# Recognising a Methionine-Rich Helical Face on HscB

The target is the co-chaperone protein HscB homolog from Gammaproteobacteria, possibly a single domain of it. HscB is best known for assisting an Hsp70-type chaperone in iron–sulfur cluster assembly.

Target sequence: MIDFDYFALFGVPPVFTQDLATLKARYLELQQTMHPDNFVNALAHERQLAISYAAAVNEAIKILSCPLQRAIYLLKIKGVDTESETDTQMPMAFLAEQMELREQLMDVSDESERITLENKINDAWQACEKGLTQTLDATPTDLPAARLWVRKMQFYARLREEVQLCLC

The site lies mainly on target helices. One stretch runs from M92 to D107 and supplies a greasy strip of M92, L95, A96, M99, L105 and M106, interrupted by the polar Q98 and the charged E100, R102, E103 and D107. A second stretch adds R151, F155, R158, E162 and C166. Loops contribute E85, T88, Q89, M90 and V108. A binder therefore meets sulfur-rich, nonpolar side chains with acids and bases set closely around them.

The binder is a helical minibinder of 81 residues, and its first two helices make the interface.

Starting sequence: MSEKLLSLLRYMAEILEIVPSEEMARAMRKYLERAYEKFREEISEEEERMLEEMIDAAGRGNYEELFDALIEYVKRRKRER

Modelled complex:
Amino acid sequence: MIDFDYFALFGVPPVFTQDLATLKARYLELQQTMHPDNFVNALAHERQLAISYAAAVNEAIKILSCPLQRAIYLLKIKGVDTESETDTQMPMAFLAEQMELREQLMDVSDESERITLENKINDAWQACEKGLTQTLDATPTDLPAARLWVRKMQFYARLREEVQLCLC
Amino acid sequence: MSEKLLSLLRYMAEILEIVPSEEMARAMRKYLERAYEKFREEISEEEERMLEEMIDAAGRGNYEELFDALIEYVKRRKRER
């Protein structure tokens, strides 16, 4: 298996703050190098490297374009696991807030109410993005605080998806 | 509508895995009561009894009993599909 540094692959610094337009432009450039015509006469090992490269480019754009996935990846390459719950303690006030929001979701009956709740969640999501900027892009990096922001963002991501589908 | 109820109850179970405490269980009572009142005419008699059990356990702060009841509800809904 070939292990790629996604930031290096896209020629961007390994930081949380990224410009989506830059990422998309890099993706388009990289797609041109992945065209099958470039490998018609390639050796077997060269074709395998090209397949691995193409898979990495497609995965990298998915990961780097999403703030939550970008933060998870950045923490992973810094050696911080965000999938284990052994070291994560969520504040009780945060979990109570999440219950309040889910109660509000149960009460949504029309598109106007859905949009109002979605906007509240989007504001909370943006606060998480600011928290990640302040912790991951700081010198020195505050990895424990960044990990907590990722956990909060994961809760809001799930809730936002539910709000988007609650009237369907 | 039952999907909205399931979503809340599944989330409560997740919270109790993170914060298995008397205080958290008691905090859940009001949300369970509001959910019961909102859905009582849309849920089965068995689901109603399960919610009543959850409300009682929450009121007593018995987070282990509450968690078990929440998990049983989630497992029941998967089997009935």

On binder helix 1, L8, Y11, M12, I15 and I18 offer mostly nonpolar surface to the target, while K4, S7 and E14 make polar contacts. On binder helix 2, M24 and M28 continue the greasy surface, and K30, R34 and K38 pair with the target's acids E100, E103 and D107.

Every structure and every outcome below is computed: a prediction model's interface score, not a laboratory assay, decides how each variant compares. Each trial is set against the parent sequence, meaning the best design so far.

## Trial 1: M to L at position 12

This replacement is on binder helix 1, facing target M99. Under the M to L variant, interaction with the target is predicted to be essentially unaffected, and the parent sequence stays as it is. M12 rests against M99, and L12 does the same. Both side chains are nonpolar and similar in bulk, which probably explains the small effect.

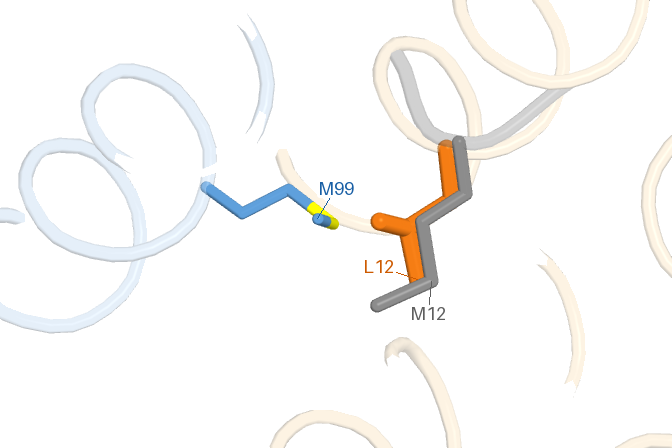
With the old side chain in gray, the new one in orange and the target in blue, M to L at position 12 is shown beside target M99. In every panel, a dashed line is a polar contact in that particular model; some don't hold up in repeat predictions, and the text doesn't count them.

## Trial 2: S to N at position 7, Y to G at position 11, E to R at position 52, Y to F at position 73

Positions 7 and 11 are on binder helix 1; 52 and 73 are on later helices, away from the target. In silico, the set should not alter affinity for the target appreciably, so none of it is kept. S7 hydrogen-bonds to target R102 and E162, and N7 all but loses both. Y11 lies against Q98, R102 and F155, whereas G11 has only a faint contact with R102. Positions 52 and 73 have no steady contact before or after. Binder R34 also gains a salt bridge with D107, which may offset some of the loss, though the set cannot be separated.

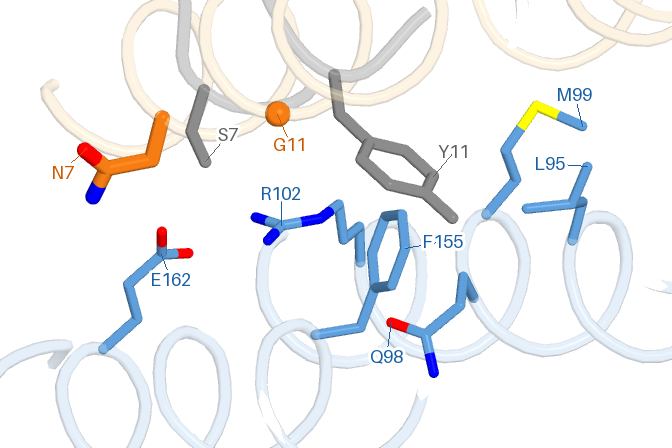
S to N at position 7 and Y to G at position 11, with target L95, Q98, M99, R102, F155 and E162.

## Trial 3: M to F at position 12

The helix 1 position facing M99 changes again, this time to an aromatic residue. Following M to F, this binder is expected to bind the target more tightly, and F12 enters the parent sequence. The contact with M99 is kept. Nearby, the K4 side chain moves its hydrogen bond from the backbone of V108 to that of M106, and I15 and R34 each lose a packing contact. Because this is a lone replacement, the predicted gain belongs to it. A likely reason is that the larger aromatic ring covers the methionine better than M or L.

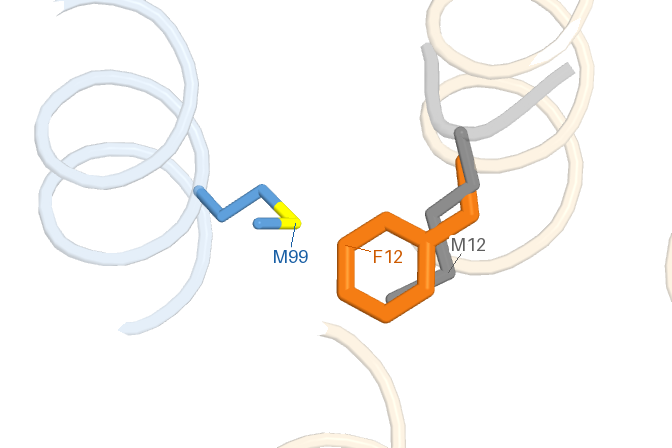
M to F at position 12, with target M99.

## Trial 4: K to R at position 38

Position 38 is on binder helix 2, near target M106 and D107. Under the K to R variant, interaction with the target is predicted to be about as favourable as before, and K38 remains. Lysine packs along M106 and forms a salt bridge with D107. Arginine keeps both contacts and adds a side-chain hydrogen bond to the backbone of M106. The positive charge is preserved, which plausibly matters more here than the extra bond.

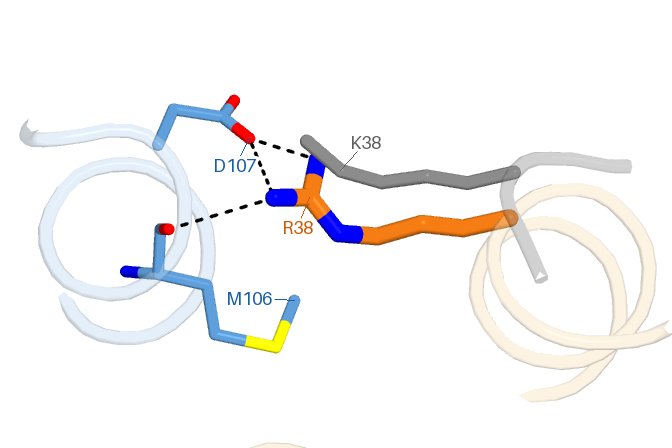
K to R at position 38, with target M106 and D107.

## Trial 5: E to D at position 14, R to Y at position 34

Position 14 is on binder helix 1 near target R158; position 34 is on helix 2 near E103. In silico, the pair should lower affinity for the target by a large margin, and neither replacement is kept. D14 retains the salt bridge to R158. R34 has a salt bridge with E103; Y34 instead packs on E103, M106 and D107 and hydrogen-bonds to D107. The change at 34 is thus the more suspect, though the trial does not isolate it. Tyrosine carries no positive charge to balance the neighbouring acids, a probable cost that its wider contact does not repay.

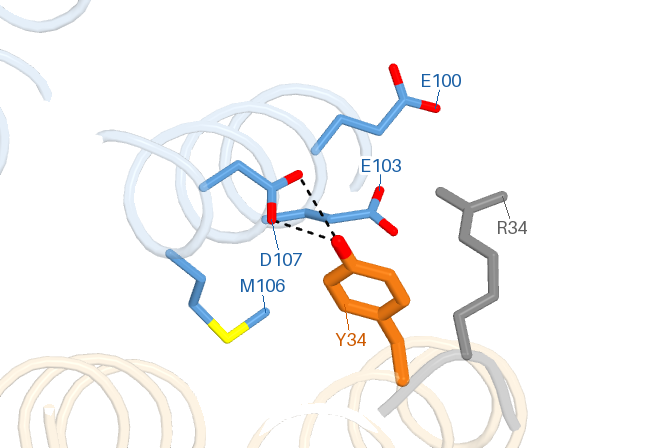
R to Y at position 34, with target E100, E103, M106 and D107.

## Trial 6: K to Y at position 4, Y to L at position 11, E to L at position 23

Positions 4 and 11 are on binder helix 1, and 23 is at the start of helix 2. Following these replacements, the binder is expected to bind the target about as tightly as the parent sequence, which is left unchanged. K4 packs on M106 and bonds to its backbone; Y4 packs on L105 and M106 and bonds to the backbone of R102. L11 keeps the contacts with Q98 and R102 and adds F155. L23, like E23, lies against M92. Y31 loses its hydrogen bond to E100, so gains and losses may roughly cancel.

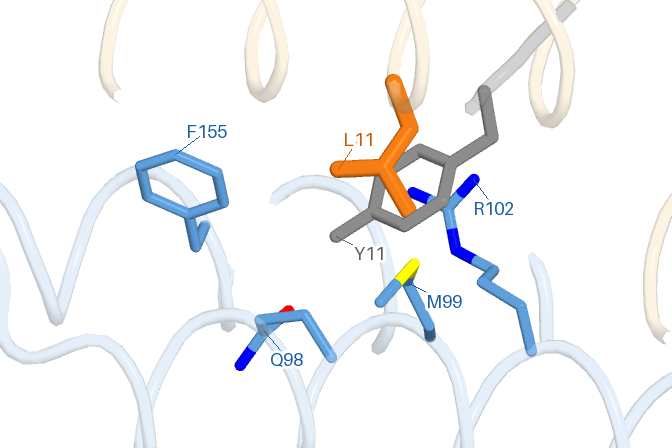
Y to L at position 11, with target Q98, M99, R102 and F155.

## Trial 7: L to F at position 8, Y to S at position 11, A to M at position 27, Y to H at position 31

Two replacements fall on each of the interface helices. Under this variant, interaction with the target is predicted to be favoured, and F8, S11, M27 and H31 all join the parent sequence. F8 keeps the contacts of L8 with R102 and M106 and adds E103. S11 gives up Q98 but stays against R102. A27 has only slight contact with the target, while M27 packs on M92, A96 and M99. Y31 packs on M99, E100 and E103 and bonds to E100; H31 packs on M99 and bonds to E103. The added nonpolar contact at 27 suits this greasy strip and may contribute, but no single replacement can be credited.

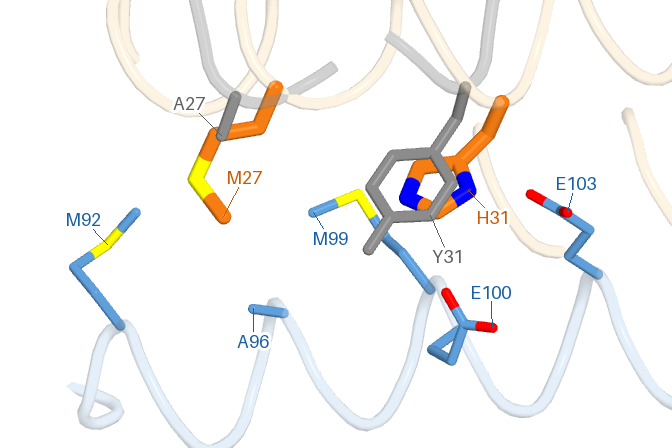
A to M at position 27 and Y to H at position 31, with target M92, A96, M99, E100 and E103.

## Trial 8: S to N at position 11, E to Y at position 23, R to I at position 34, K to A at position 38

One replacement is on binder helix 1 and the others are on helix 2. In silico, the set should lower affinity for the target severely, and the parent sequence stands. In the parent, S11 touches R102, E23 lies on M92, R34 packs on E103 and pairs with D107, and K38 packs on M106 and also pairs with D107. The model finds no dependable placement for the variant, so its new contacts cannot be read. Losing two positive charges beside E103 and D107 is a plausible cause, but the four replacements remain entangled.

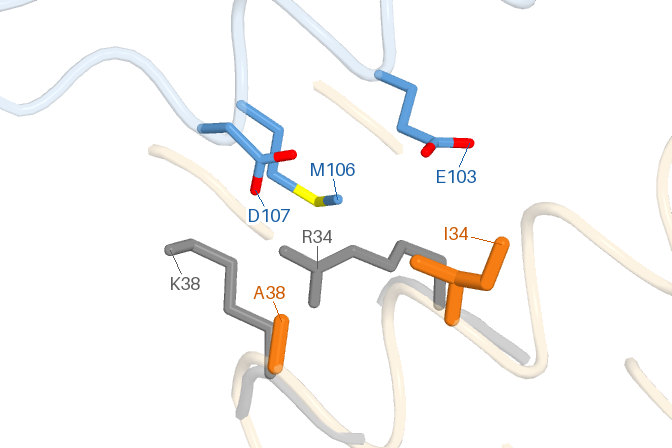
R to I at position 34 and K to A at position 38, laid onto the earlier design's pose, with target E103, M106 and D107.

## Trial 9: F to Y at position 8, M to Q at position 28, A to Q at position 35, K to L at position 38

Position 8 is on binder helix 1 and the rest are on helix 2, all facing the M99-to-D107 region. Following these replacements, the binder is expected to bind the target far less tightly, and none is kept. In the parent, F8 packs on R102, E103 and M106, M28 on M99, and A35 on M106, while K38 packs on M106 and pairs with D107. Again the predicted placement is too uncertain to show what replaces these contacts. The set adds polar groups near methionines and removes a charge near D107; either could hurt, and the trial does not tell them apart.

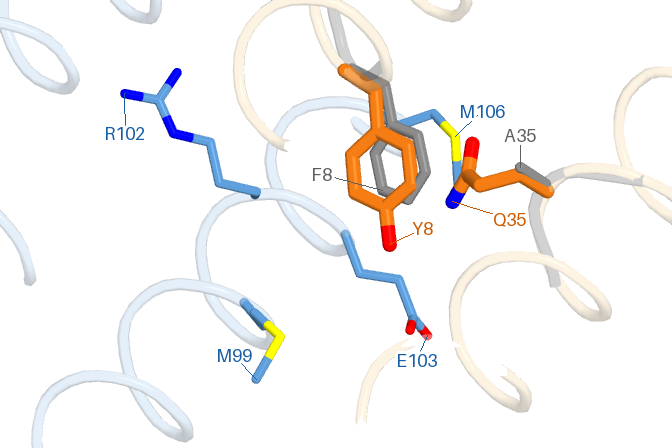
F to Y at position 8 and A to Q at position 35, laid onto the earlier design's pose, with target M99, R102, E103 and M106.

## Trial 10: F to L at position 8, F to M at position 12, E to N at position 23, M to L at position 24

The first two replacements restore older residues on binder helix 1; the others are on helix 2. Under this variant, interaction with the target is predicted to be largely unaffected, and the parent sequence keeps both phenylalanines. L8 loses E103, M12 loses R102, and N23 still lies on M92. M24 packs on M92, L95 and M99, but L24 only on L95. The contacts do not explain why so much trimming costs so little. Small new contacts at K4, I15 and V19 may compensate.

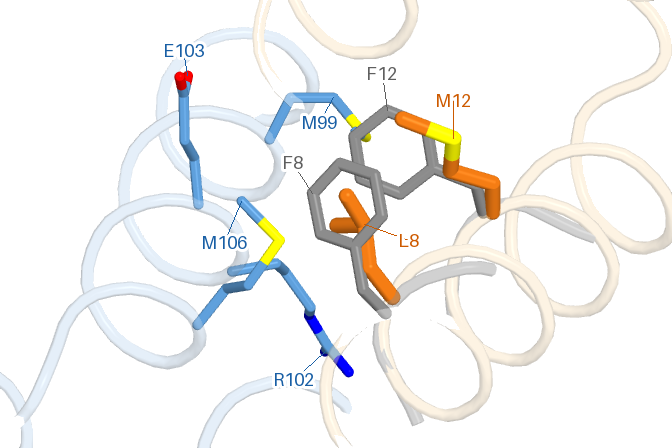
F to L at position 8 and F to M at position 12, with target M99, R102, E103 and M106.

## Trial 11: I to Y at position 18, V to I at position 19

These neighbours sit at the end of binder helix 1 and in the loop that follows. In silico, the pair should not alter affinity for the target to any clear degree, and I18 and V19 remain. I18 packs on F155; Y18 does so too and adds M90. I19 keeps V19's contact with L95. Meanwhile E14 loses its salt bridge with R158, which may cancel the benefit of the larger side chain.

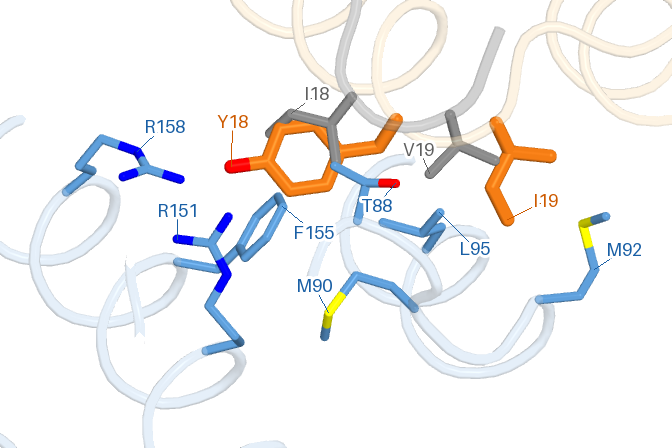
I to Y at position 18 and V to I at position 19, with target T88, M90, M92, L95, R151, F155 and R158.

## Trial 12: K to Q at position 4, S to T at position 7, F to L at position 8, I to F at position 18

All four replacements are on binder helix 1. Following them, the binder is expected to bind the target as tightly as the parent sequence, give or take, and none is carried forward. Q4 still bonds through its side chain to the backbone of V108 and now also to that of M106. T7 packs on E162 where S7 hydrogen-bonds to it, and L8 loses E103. F18 spreads from F155 to E85, D87 and R151, with a backbone-to-backbone hydrogen bond to D87. Why this broader contact brings no predicted gain is not clear from the contacts.

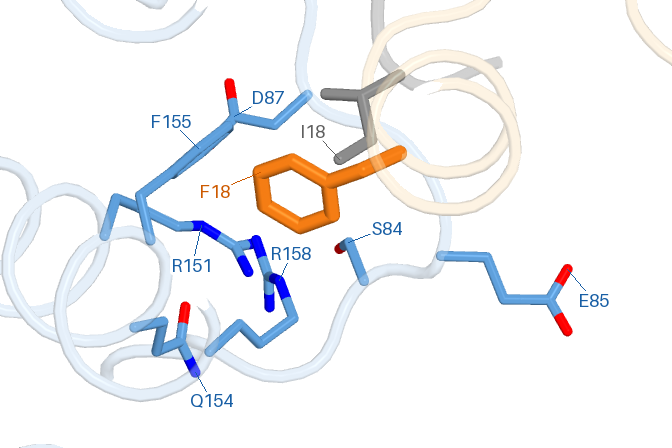
I to F at position 18, with target S84, E85, D87, R151, Q154, F155 and R158.

## Trial 13: I to L at position 15, V to G at position 19

Position 15 is on binder helix 1, and 19 is in the loop before helix 2. Under this variant, interaction with the target is predicted to be favoured, and L15 and G19 enter the parent sequence. I15 has only marginal contact with Q98, M99 and F155, whereas L15 packs firmly on Q98 and M99. G19 largely gives up V19's contact with L95, while I18 gains M90. Leucine's differently branched side chain probably reaches M99 better, but glycine's share is not isolated.

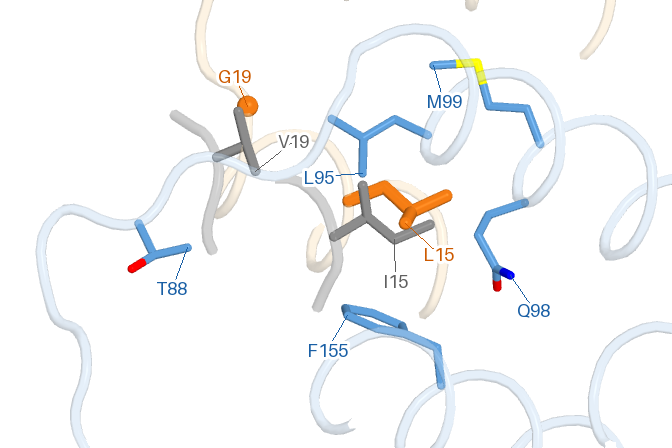
I to L at position 15 and V to G at position 19, with target T88, L95, Q98, M99 and F155.

## Trial 14: I to L at position 18, E to A at position 23

Position 18 is near the end of binder helix 1, and 23 is early in helix 2. In silico, the pair should leave affinity for the target about where it was, so I18 and E23 stay. L18 keeps I18's packing on M90 and F155. A23 nearly loses contact with M92, as expected of a shorter side chain, with no clear predicted penalty.

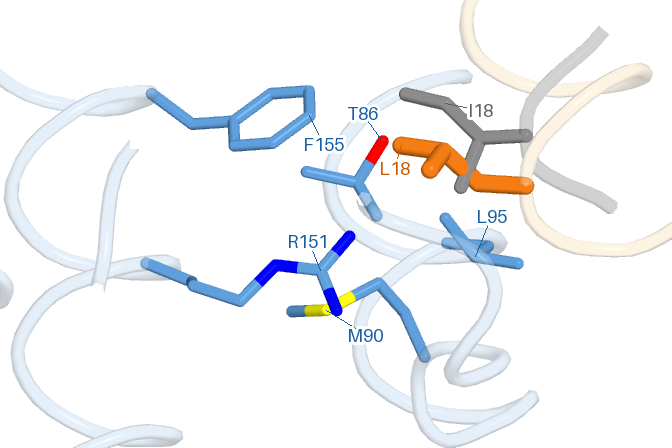
I to L at position 18, with target T86, M90, L95, R151 and F155.

## Trial 15: S to G at position 11, M to R at position 27, E to Q at position 33

Position 11 is on binder helix 1; 27 and 33 are on helix 2. Following these replacements, the binder is expected to bind the target about as tightly as before, and the parent sequence is unchanged. G11 nearly loses R102, though F12 now packs there. R27 keeps M92 and M99 but drops A96. Position 33 has no steady contact either way. Arginine's long carbon chain can still cover methionines, which may be why the loss of M27 is tolerated.

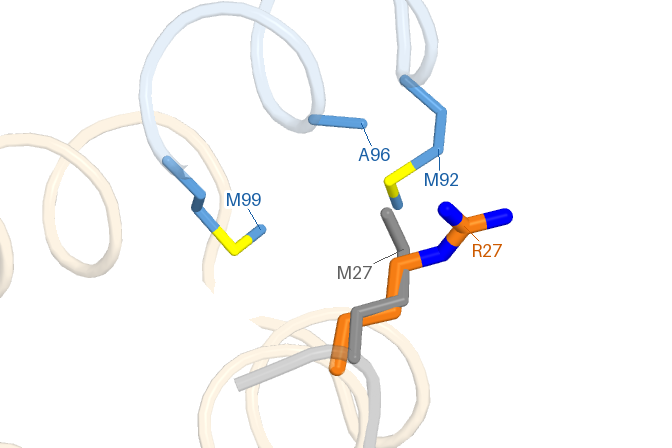
M to R at position 27, with target M92, A96 and M99.

## Trial 16: S to G at position 11, E to R at position 17, I to A at position 18

All three replacements are on binder helix 1. Under this variant, interaction with the target is predicted to be favoured, and G11, R17 and A18 are carried forward. G11 again nearly loses R102 while F12 gains it. E17 has no steady contact, but R17 forms a salt bridge with E85. A18 still packs on M90 and F155 and adds a backbone-to-backbone hydrogen bond with M90. Opposite charges at 17 and E85 offer a plausible reason, though the contribution of A18 cannot be separated from it.

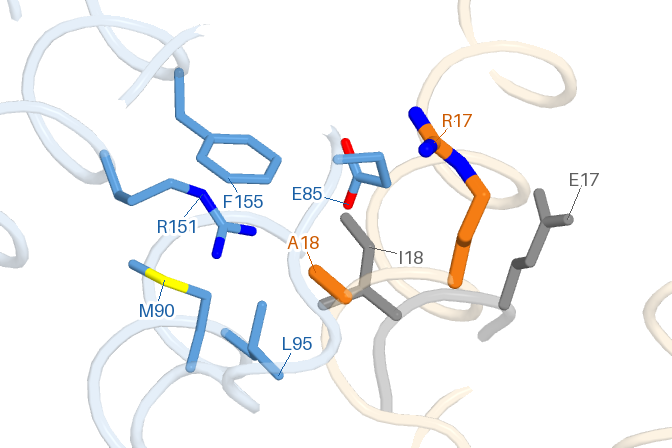
E to R at position 17 and I to A at position 18, with target E85, M90, L95, R151 and F155.

## The resulting design

The variant from this last trial is the overall best. It is predicted to bind far better than the starting design, with a confidently modelled interface, and carries F8, G11, F12, L15, R17, A18, G19, M27 and H31.

Final sequence: MSEKLLSFLRGFAELLRAGPSEEMARMMRKHLERAYEKFREEISEEEERMLEEMIDAAGRGNYEELFDALIEYVKRRKRER

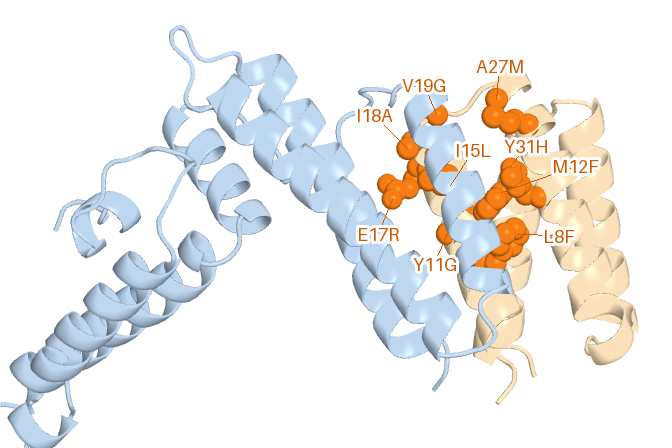
The whole final complex, with the target in pale blue, the binder in pale orange, and the side chains that differ from the starting design as orange spheres.

## What this target wants from a binder

The predictions favor a binder that lays nonpolar side chains along the methionine strip and places positive charges against the acids beside it. The clearest lesson is at binder position 12, where phenylalanine against M99 is predicted to improve on methionine when changed alone, and leucine is not. Even so, a later return to methionine alongside other replacements shows no clear predicted loss. Leucine at 15 and methionine at 27 fit the same greasy surface, but each arrives with company, and arginine at 27 is also tolerated.

On helix 2, the predictions favor keeping positive charge at positions 34 and 38, facing E103 and D107. Arginine serves as well as lysine at 38. Uncharged residues at either position appear only in variants predicted to be far worse, always with other replacements, so the warning is strong but not proven for each site. Arginine at 17, opposite E85, follows the same logic with similar doubt.

Other positions are forgiving. Position 11 accepts tyrosine, leucine, serine or glycine, and 23 accepts several side chains over M92. At 18, large residues bring no clear predicted gain, while alanine belongs to a better-ranked set. What to avoid, on this evidence, is stripping positive charge from the acidic edge, or adding polar groups over the methionines while doing so. Nor do the predictions support assuming that a larger side chain with more contacts improves the design: several such replacements leave the predicted affinity about where it was.